Scientist: A methionine on a strand of the target, a DUF3303 domain-containing protein, offers a binder both its backbone and its greasy side chain. Here are the two chains, each numbered sequentially, with no antibody numbering scheme.

Target: MDAAILVHMKEGKTYEDWEELMLNAYDNRKEVEDGKIVYGKANDNTAIILRFDFDPAEMAKRLEDLEFMERVAEVVESREMFSLSPMQRP

Starting nanobody: DVQLVESGGGLVQPGGSLRLSCAASGFTIYDAAMGWFRQAPGKEREFIGAIAKGTNDKFYAISEKGRFTISRDNSKNTLYLQMNSLRPEDTAVYYCAKLKGFFSMDPEDVAYWGQGTLVTVSS

How do they meet?

Colleague: That methionine is Met81. The binder's Lys58 and Tyr60 hydrogen-bond to its strand, backbone to backbone, while CDR3 lies against a helix nearby. The structures and binding effects here may be plausible, but all are computed and none is measured.

Scientist: What does G101H do, in CDR3?

Colleague: The binder's Gly101 has no lasting contact with the target. With histidine, predicted binding is stronger, and this variant becomes the reference, the best design so far, on which further mutations are made and judged. His101 rests on the target's Ala60, probably covering helix surface that glycine leaves bare. Elsewhere, the binder's Phe103 gains the target's Phe54, and binder Ile62 loses target Leu84.

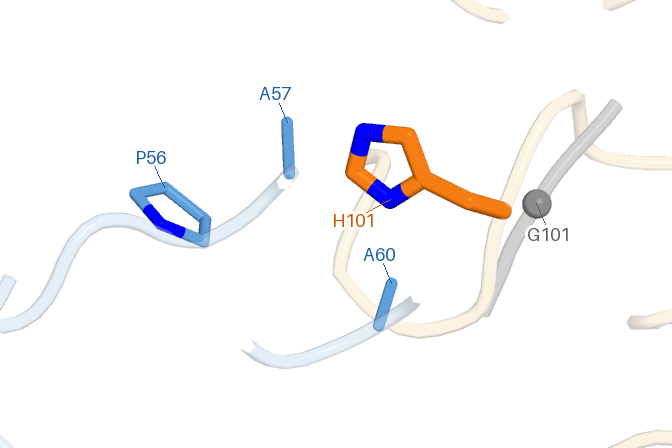
G101H, with the old residue in gray, the new one in orange, and target Pro56, Ala57 and Ala60 in blue. Throughout, dashed lines are the polar contacts of just the one model drawn; the description keeps to bonds found in a majority of the models.

Scientist: And H101Y, replacing that histidine on the target's Ala60?

Colleague: It is predicted to bind much more weakly, so histidine stays. Tyr101 touches both Pro56 and Ala60 of the target. The larger ring may fit poorly, though the contacts alone don't explain the drop.

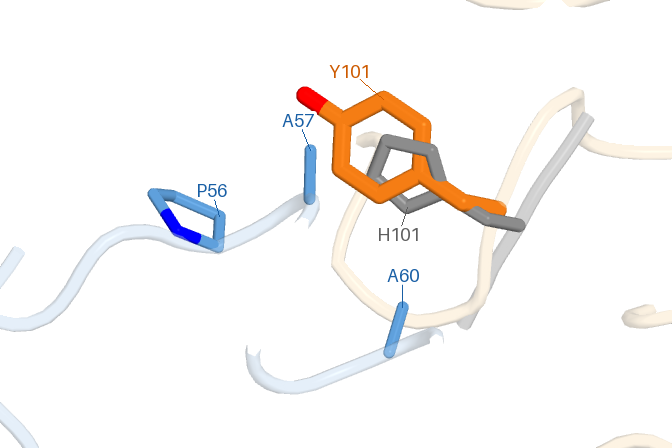
H101Y beside target Pro56, Ala57 and Ala60.

Scientist: What about K53H in CDR2?

Colleague: In the reference, Lys53 forms a salt bridge with the target's Glu64. The mutation is expected to hurt and is dropped. His53 only grazes the target's Leu63 and Glu64, likely because it is shorter than lysine and mostly uncharged.

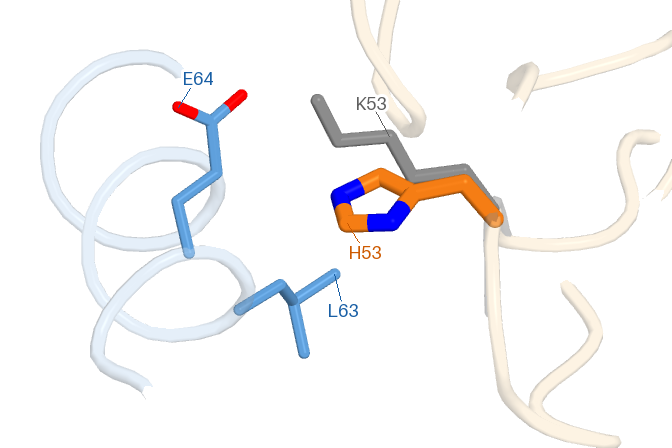
K53H near target Leu63 and Glu64.

Scientist: How does H101F fare?

Colleague: It removes the histidine lying on the target's Ala60, and predicted binding is weaker, so the reference stands. Phe101 touches the same alanine. Perhaps histidine's smaller, polar ring suits this spot better.

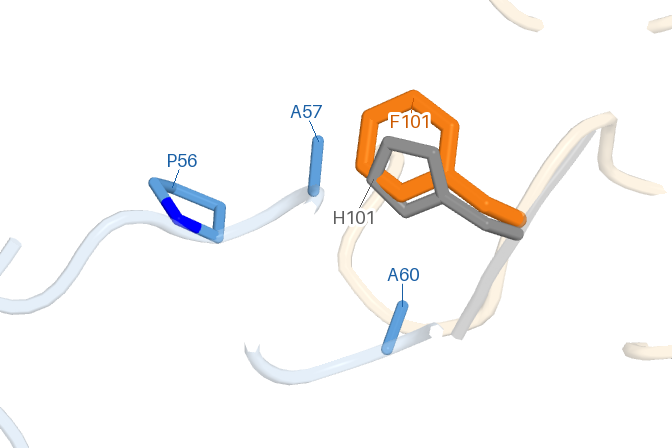
H101F with target Pro56, Ala57 and Ala60.

Scientist: What happens with D57Y, in CDR2?

Colleague: The binder's Asp57 lies against the target's Arg79, forming a salt bridge and a hydrogen bond to its backbone. Tyrosine is predicted to destabilize the complex greatly, and aspartate stays. Tyr57 touches the target's Leu63, Met69 and Arg79, but that packing apparently cannot repay the lost polar bonds.

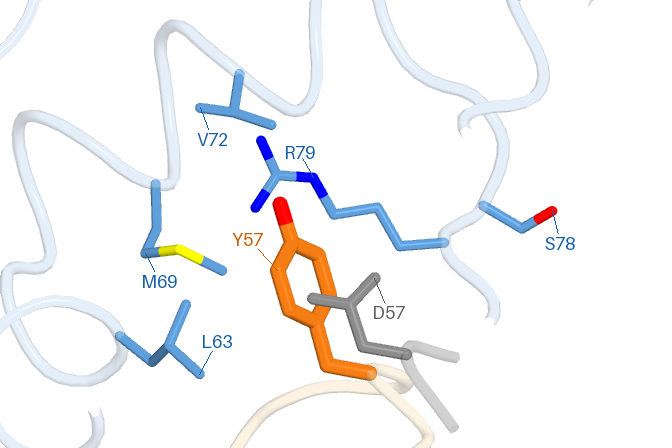
D57Y among target Leu63, Met69, Val72, Ser78 and Arg79.

Scientist: And F103W, in CDR3?

Colleague: The binder's Phe103 sits among the target's Met1, Phe54, Pro56, Met59, Ala60 and Met81. With tryptophan the design is far less likely to bind, by the model, and is set aside. Trp103 cannot be placed reliably. This hydrophobic pocket may be too tight for a double ring.

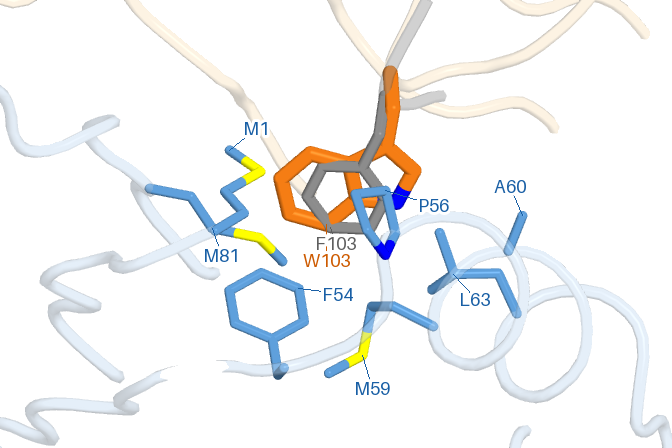
F103W amid target Met1, Phe54, Pro56, Met59, Ala60, Leu63 and Met81.

Scientist: What about its neighbor, with F102W?

Colleague: The binder's Phe102 leans on the target's Leu63 and Met81. Predicted binding is much weaker with tryptophan, so the reference holds. The new side chain's position is uncertain, which leaves excess bulk as a reasonable guess.

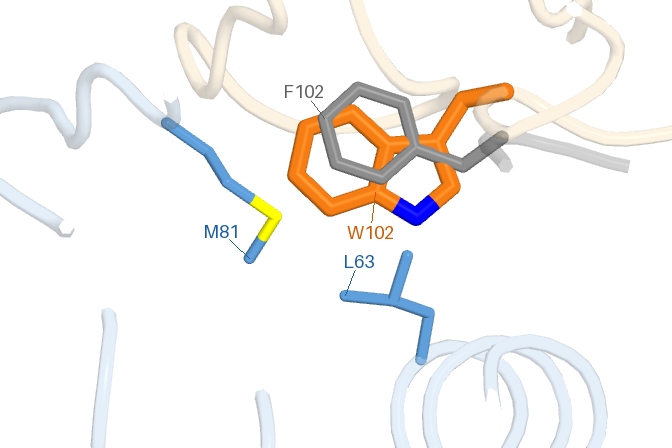
F102W beside target Leu63 and Met81.

Scientist: Suppose the mutation is F103M.

Colleague: That takes the phenyl ring out of the pocket between the target's helix and Met81. It is expected to hurt badly and isn't kept. Met103 reaches only the target's Met1 and Pro56, suggesting that a thin, flexible chain cannot fill the space as a flat ring does.

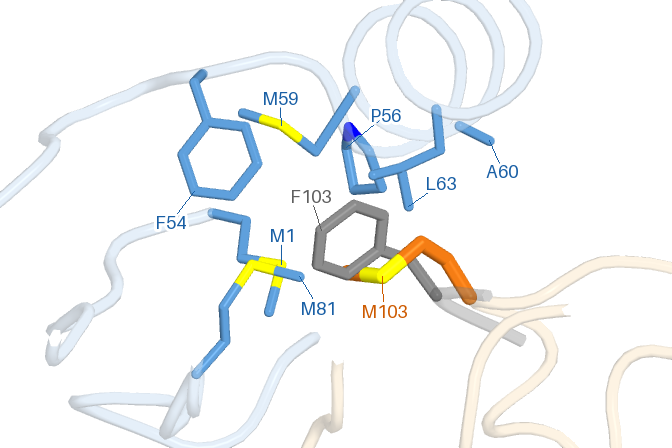
F103M amid target Met1, Phe54, Pro56, Met59, Ala60, Leu63 and Met81.

Scientist: What does N56I do, in CDR2?

Colleague: The binder's Asn56 just brushes the target's Ser78 and Arg79. The variant is predicted to bind more tightly and becomes the reference. Ile56 settles against the target's Ala73, Ser78 and Arg79, and pairs its backbone with that of Arg79. A branched, nonpolar side chain probably helps seat the loop along the strand.

There are trades. The binder's Asp57 gains target Leu63 but loses its hydrogen bond to the Arg79 backbone. Binder Lys53 loses its salt bridge, and binder Tyr60 a backbone bond with target Ser83.

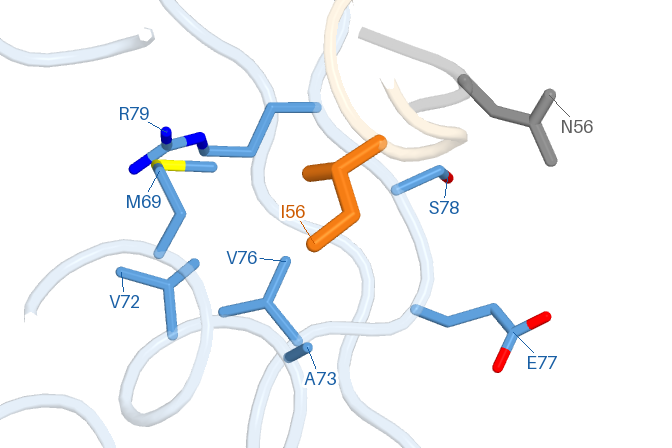
N56I with target residues including Met69, Ala73, Ser78 and Arg79.

Scientist: And K53G on that reference?

Colleague: The binder's Lys53 now only skims the target's Glu64 and Leu66. Glycine is predicted to destabilize the complex severely, so lysine stays. Gly53 makes no stable contact. Losing such light contacts hardly explains this, but glycine may loosen the loop or remove a longer-range charge attraction.

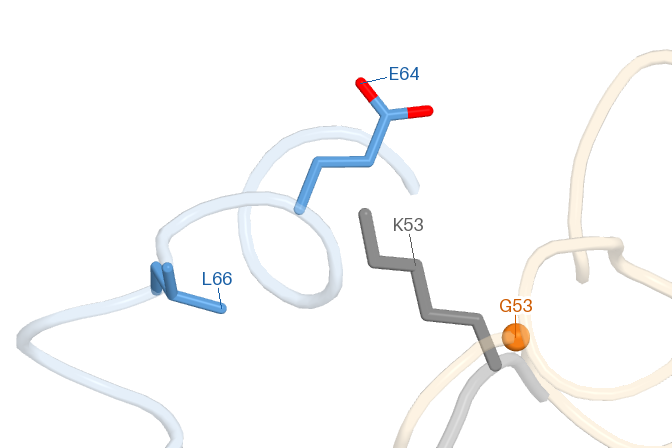
K53G near target Glu64 and Leu66.

Scientist: How about M105I, in CDR3?

Colleague: The binder's Met105 rests on the target's Met1. Predicted binding is about the same with isoleucine, and the reference is unchanged. Ile105 scarcely reaches Met1, so that contact seems to matter little.

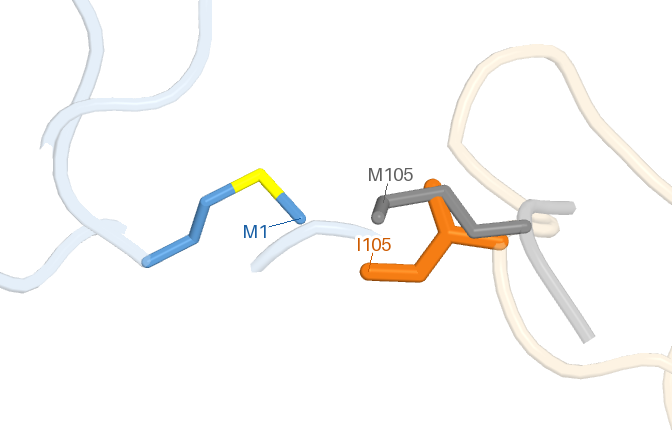
M105I next to target Met1.

Scientist: What does H101Y do with the binder's Ile56 in place?

Colleague: His101 still lies on the target's Ala60. The tyrosine variant is less likely to bind, by the model, and histidine remains. Tyr101 spreads over the target's Pro56, Ala57 and Ala60. As before, touching more of the helix apparently doesn't mean fitting it better.

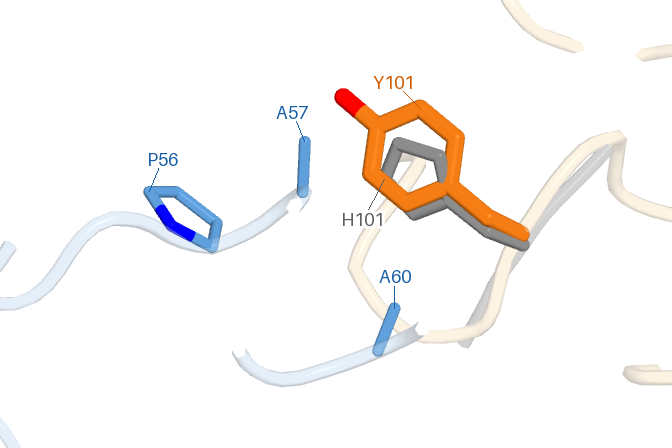
H101Y alongside target Pro56, Ala57 and Ala60.

Scientist: And F102D?

Colleague: In this reference, Phe102 contacts the target's Leu63. Aspartate is expected to hurt greatly and is discarded. No dependable placement emerges for it. Putting a charge against nonpolar surface probably costs it water without supplying a partner.

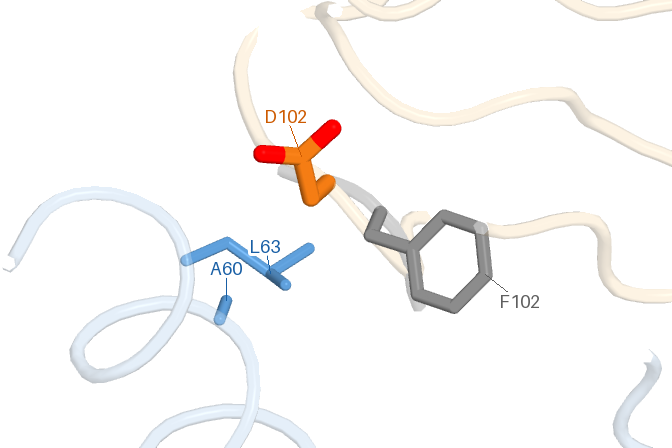
F102D near target Ala60 and Leu63.

Scientist: What comes of F103K?

Colleague: The binder's Phe103 still occupies the pocket lined by the target's Phe54, Met59, Met81 and their neighbors. The lysine variant is predicted to bind far more weakly, so phenylalanine stays. Where Lys103 would sit is unclear, but it likely offers both an unsuitable shape and a charge that is costly to bury.

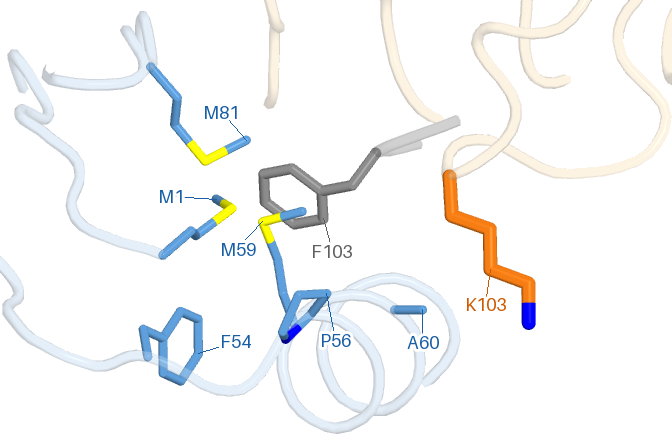
F103K amid target Met1, Phe54, Pro56, Met59, Ala60 and Met81.

Scientist: What about K58I, in CDR2?

Colleague: The binder's Lys58 makes backbone hydrogen bonds with the target's Arg79 and Met81. Predicted binding is weaker in this trial, and lysine is retained. Ile58 keeps the same bonds, so the contacts don't account for the difference.

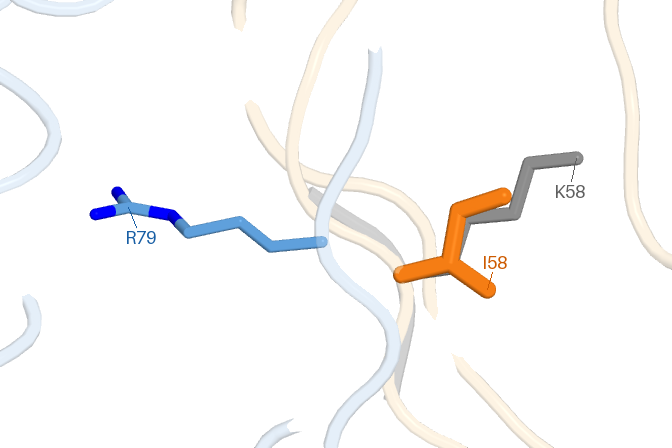
K58I beside target Arg79.

Scientist: And F59V, next along the loop?

Colleague: The binder's Phe59 covers the target's Met1, Met81, Phe82 and Ser83. Valine is predicted to destabilize the complex and isn't adopted. Val59 retains only Met81, presumably being too short to span that surface.

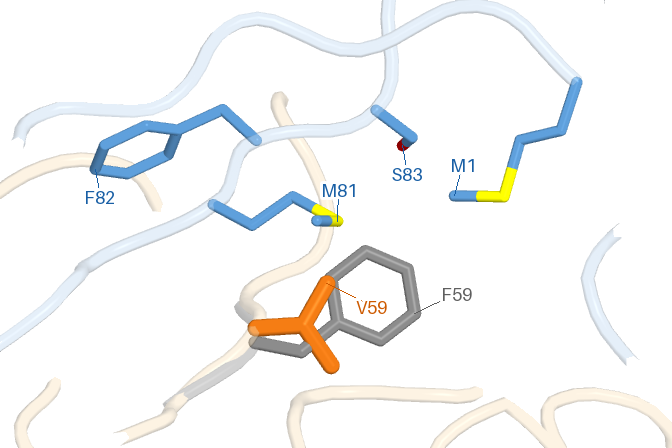
F59V with target Met1, Met81, Phe82 and Ser83.

Scientist: How does F102I fare?

Colleague: It replaces the ring that leans on the target's Leu63. The variant is predicted to bind more tightly and becomes the reference. Ile102 itself only grazes the target's Leu63 and Met81. However, binder Phe103 gains target Leu63, binder Ile56 gains target Met69, and binder Lys53 recovers its salt bridge with target Glu64. A smaller nonpolar residue may let the surrounding interface settle closer.

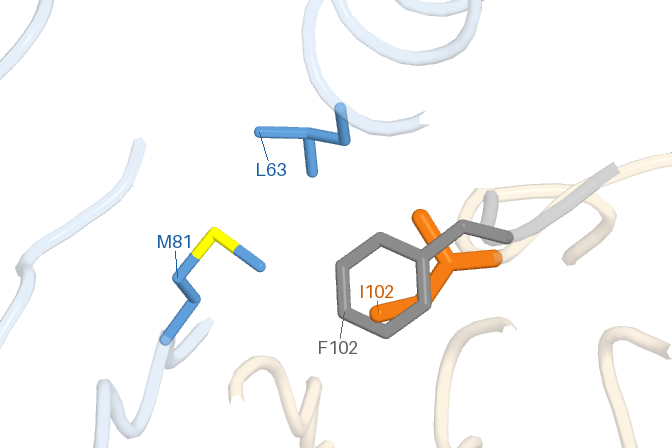
F102I beside target Leu63 and Met81.

Scientist: Which design is best overall?

Colleague: The one carrying N56I+G101H+F102I. Its predicted binding is much stronger than the starting nanobody's, and its interface is modelled with confidence.

Final design: DVQLVESGGGLVQPGGSLRLSCAASGFTIYDAAMGWFRQAPGKEREFIGAIAKGTIDKFYAISEKGRFTISRDNSKNTLYLQMNSLRPEDTAVYYCAKLKHIFSMDPEDVAYWGQGTLVTVSS

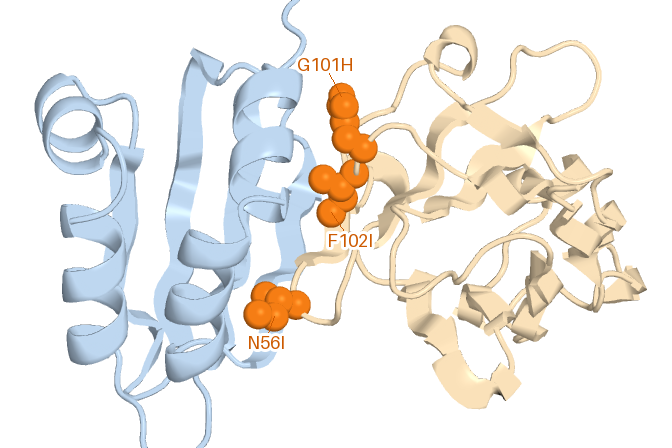
The whole final complex, with the target in pale blue, the binder in pale orange and the side chains of N56I+G101H+F102I as orange spheres.

Scientist: So what does this target want from a binder?

Colleague: The predictions favor a filled hydrophobic pocket beside a paired strand. In CDR3, they favor phenylalanine at 103 for the pocket, a modest nonpolar residue such as isoleucine at 102, and histidine at 101 against the target's Ala60.

Along the strand, the binder's Ile56, Lys58 and Tyr60 bond to the backbone of the target's Arg79, Met81 and Ser83. Here the predictions favor a branched nonpolar side chain at binder position 56, lysine at 58 and an aromatic ring at 59. They also favor opposite charges across the interface, with binder Asp57 facing target Arg79 and binder Lys53 facing target Glu64. Binder position 105 accepts methionine or isoleucine.

On the binder, they argue against tryptophan or the charged residues tried at 102 and 103, methionine at 103, six-membered rings at 101, valine at 59, and giving up the charges at 53, 57 or 58.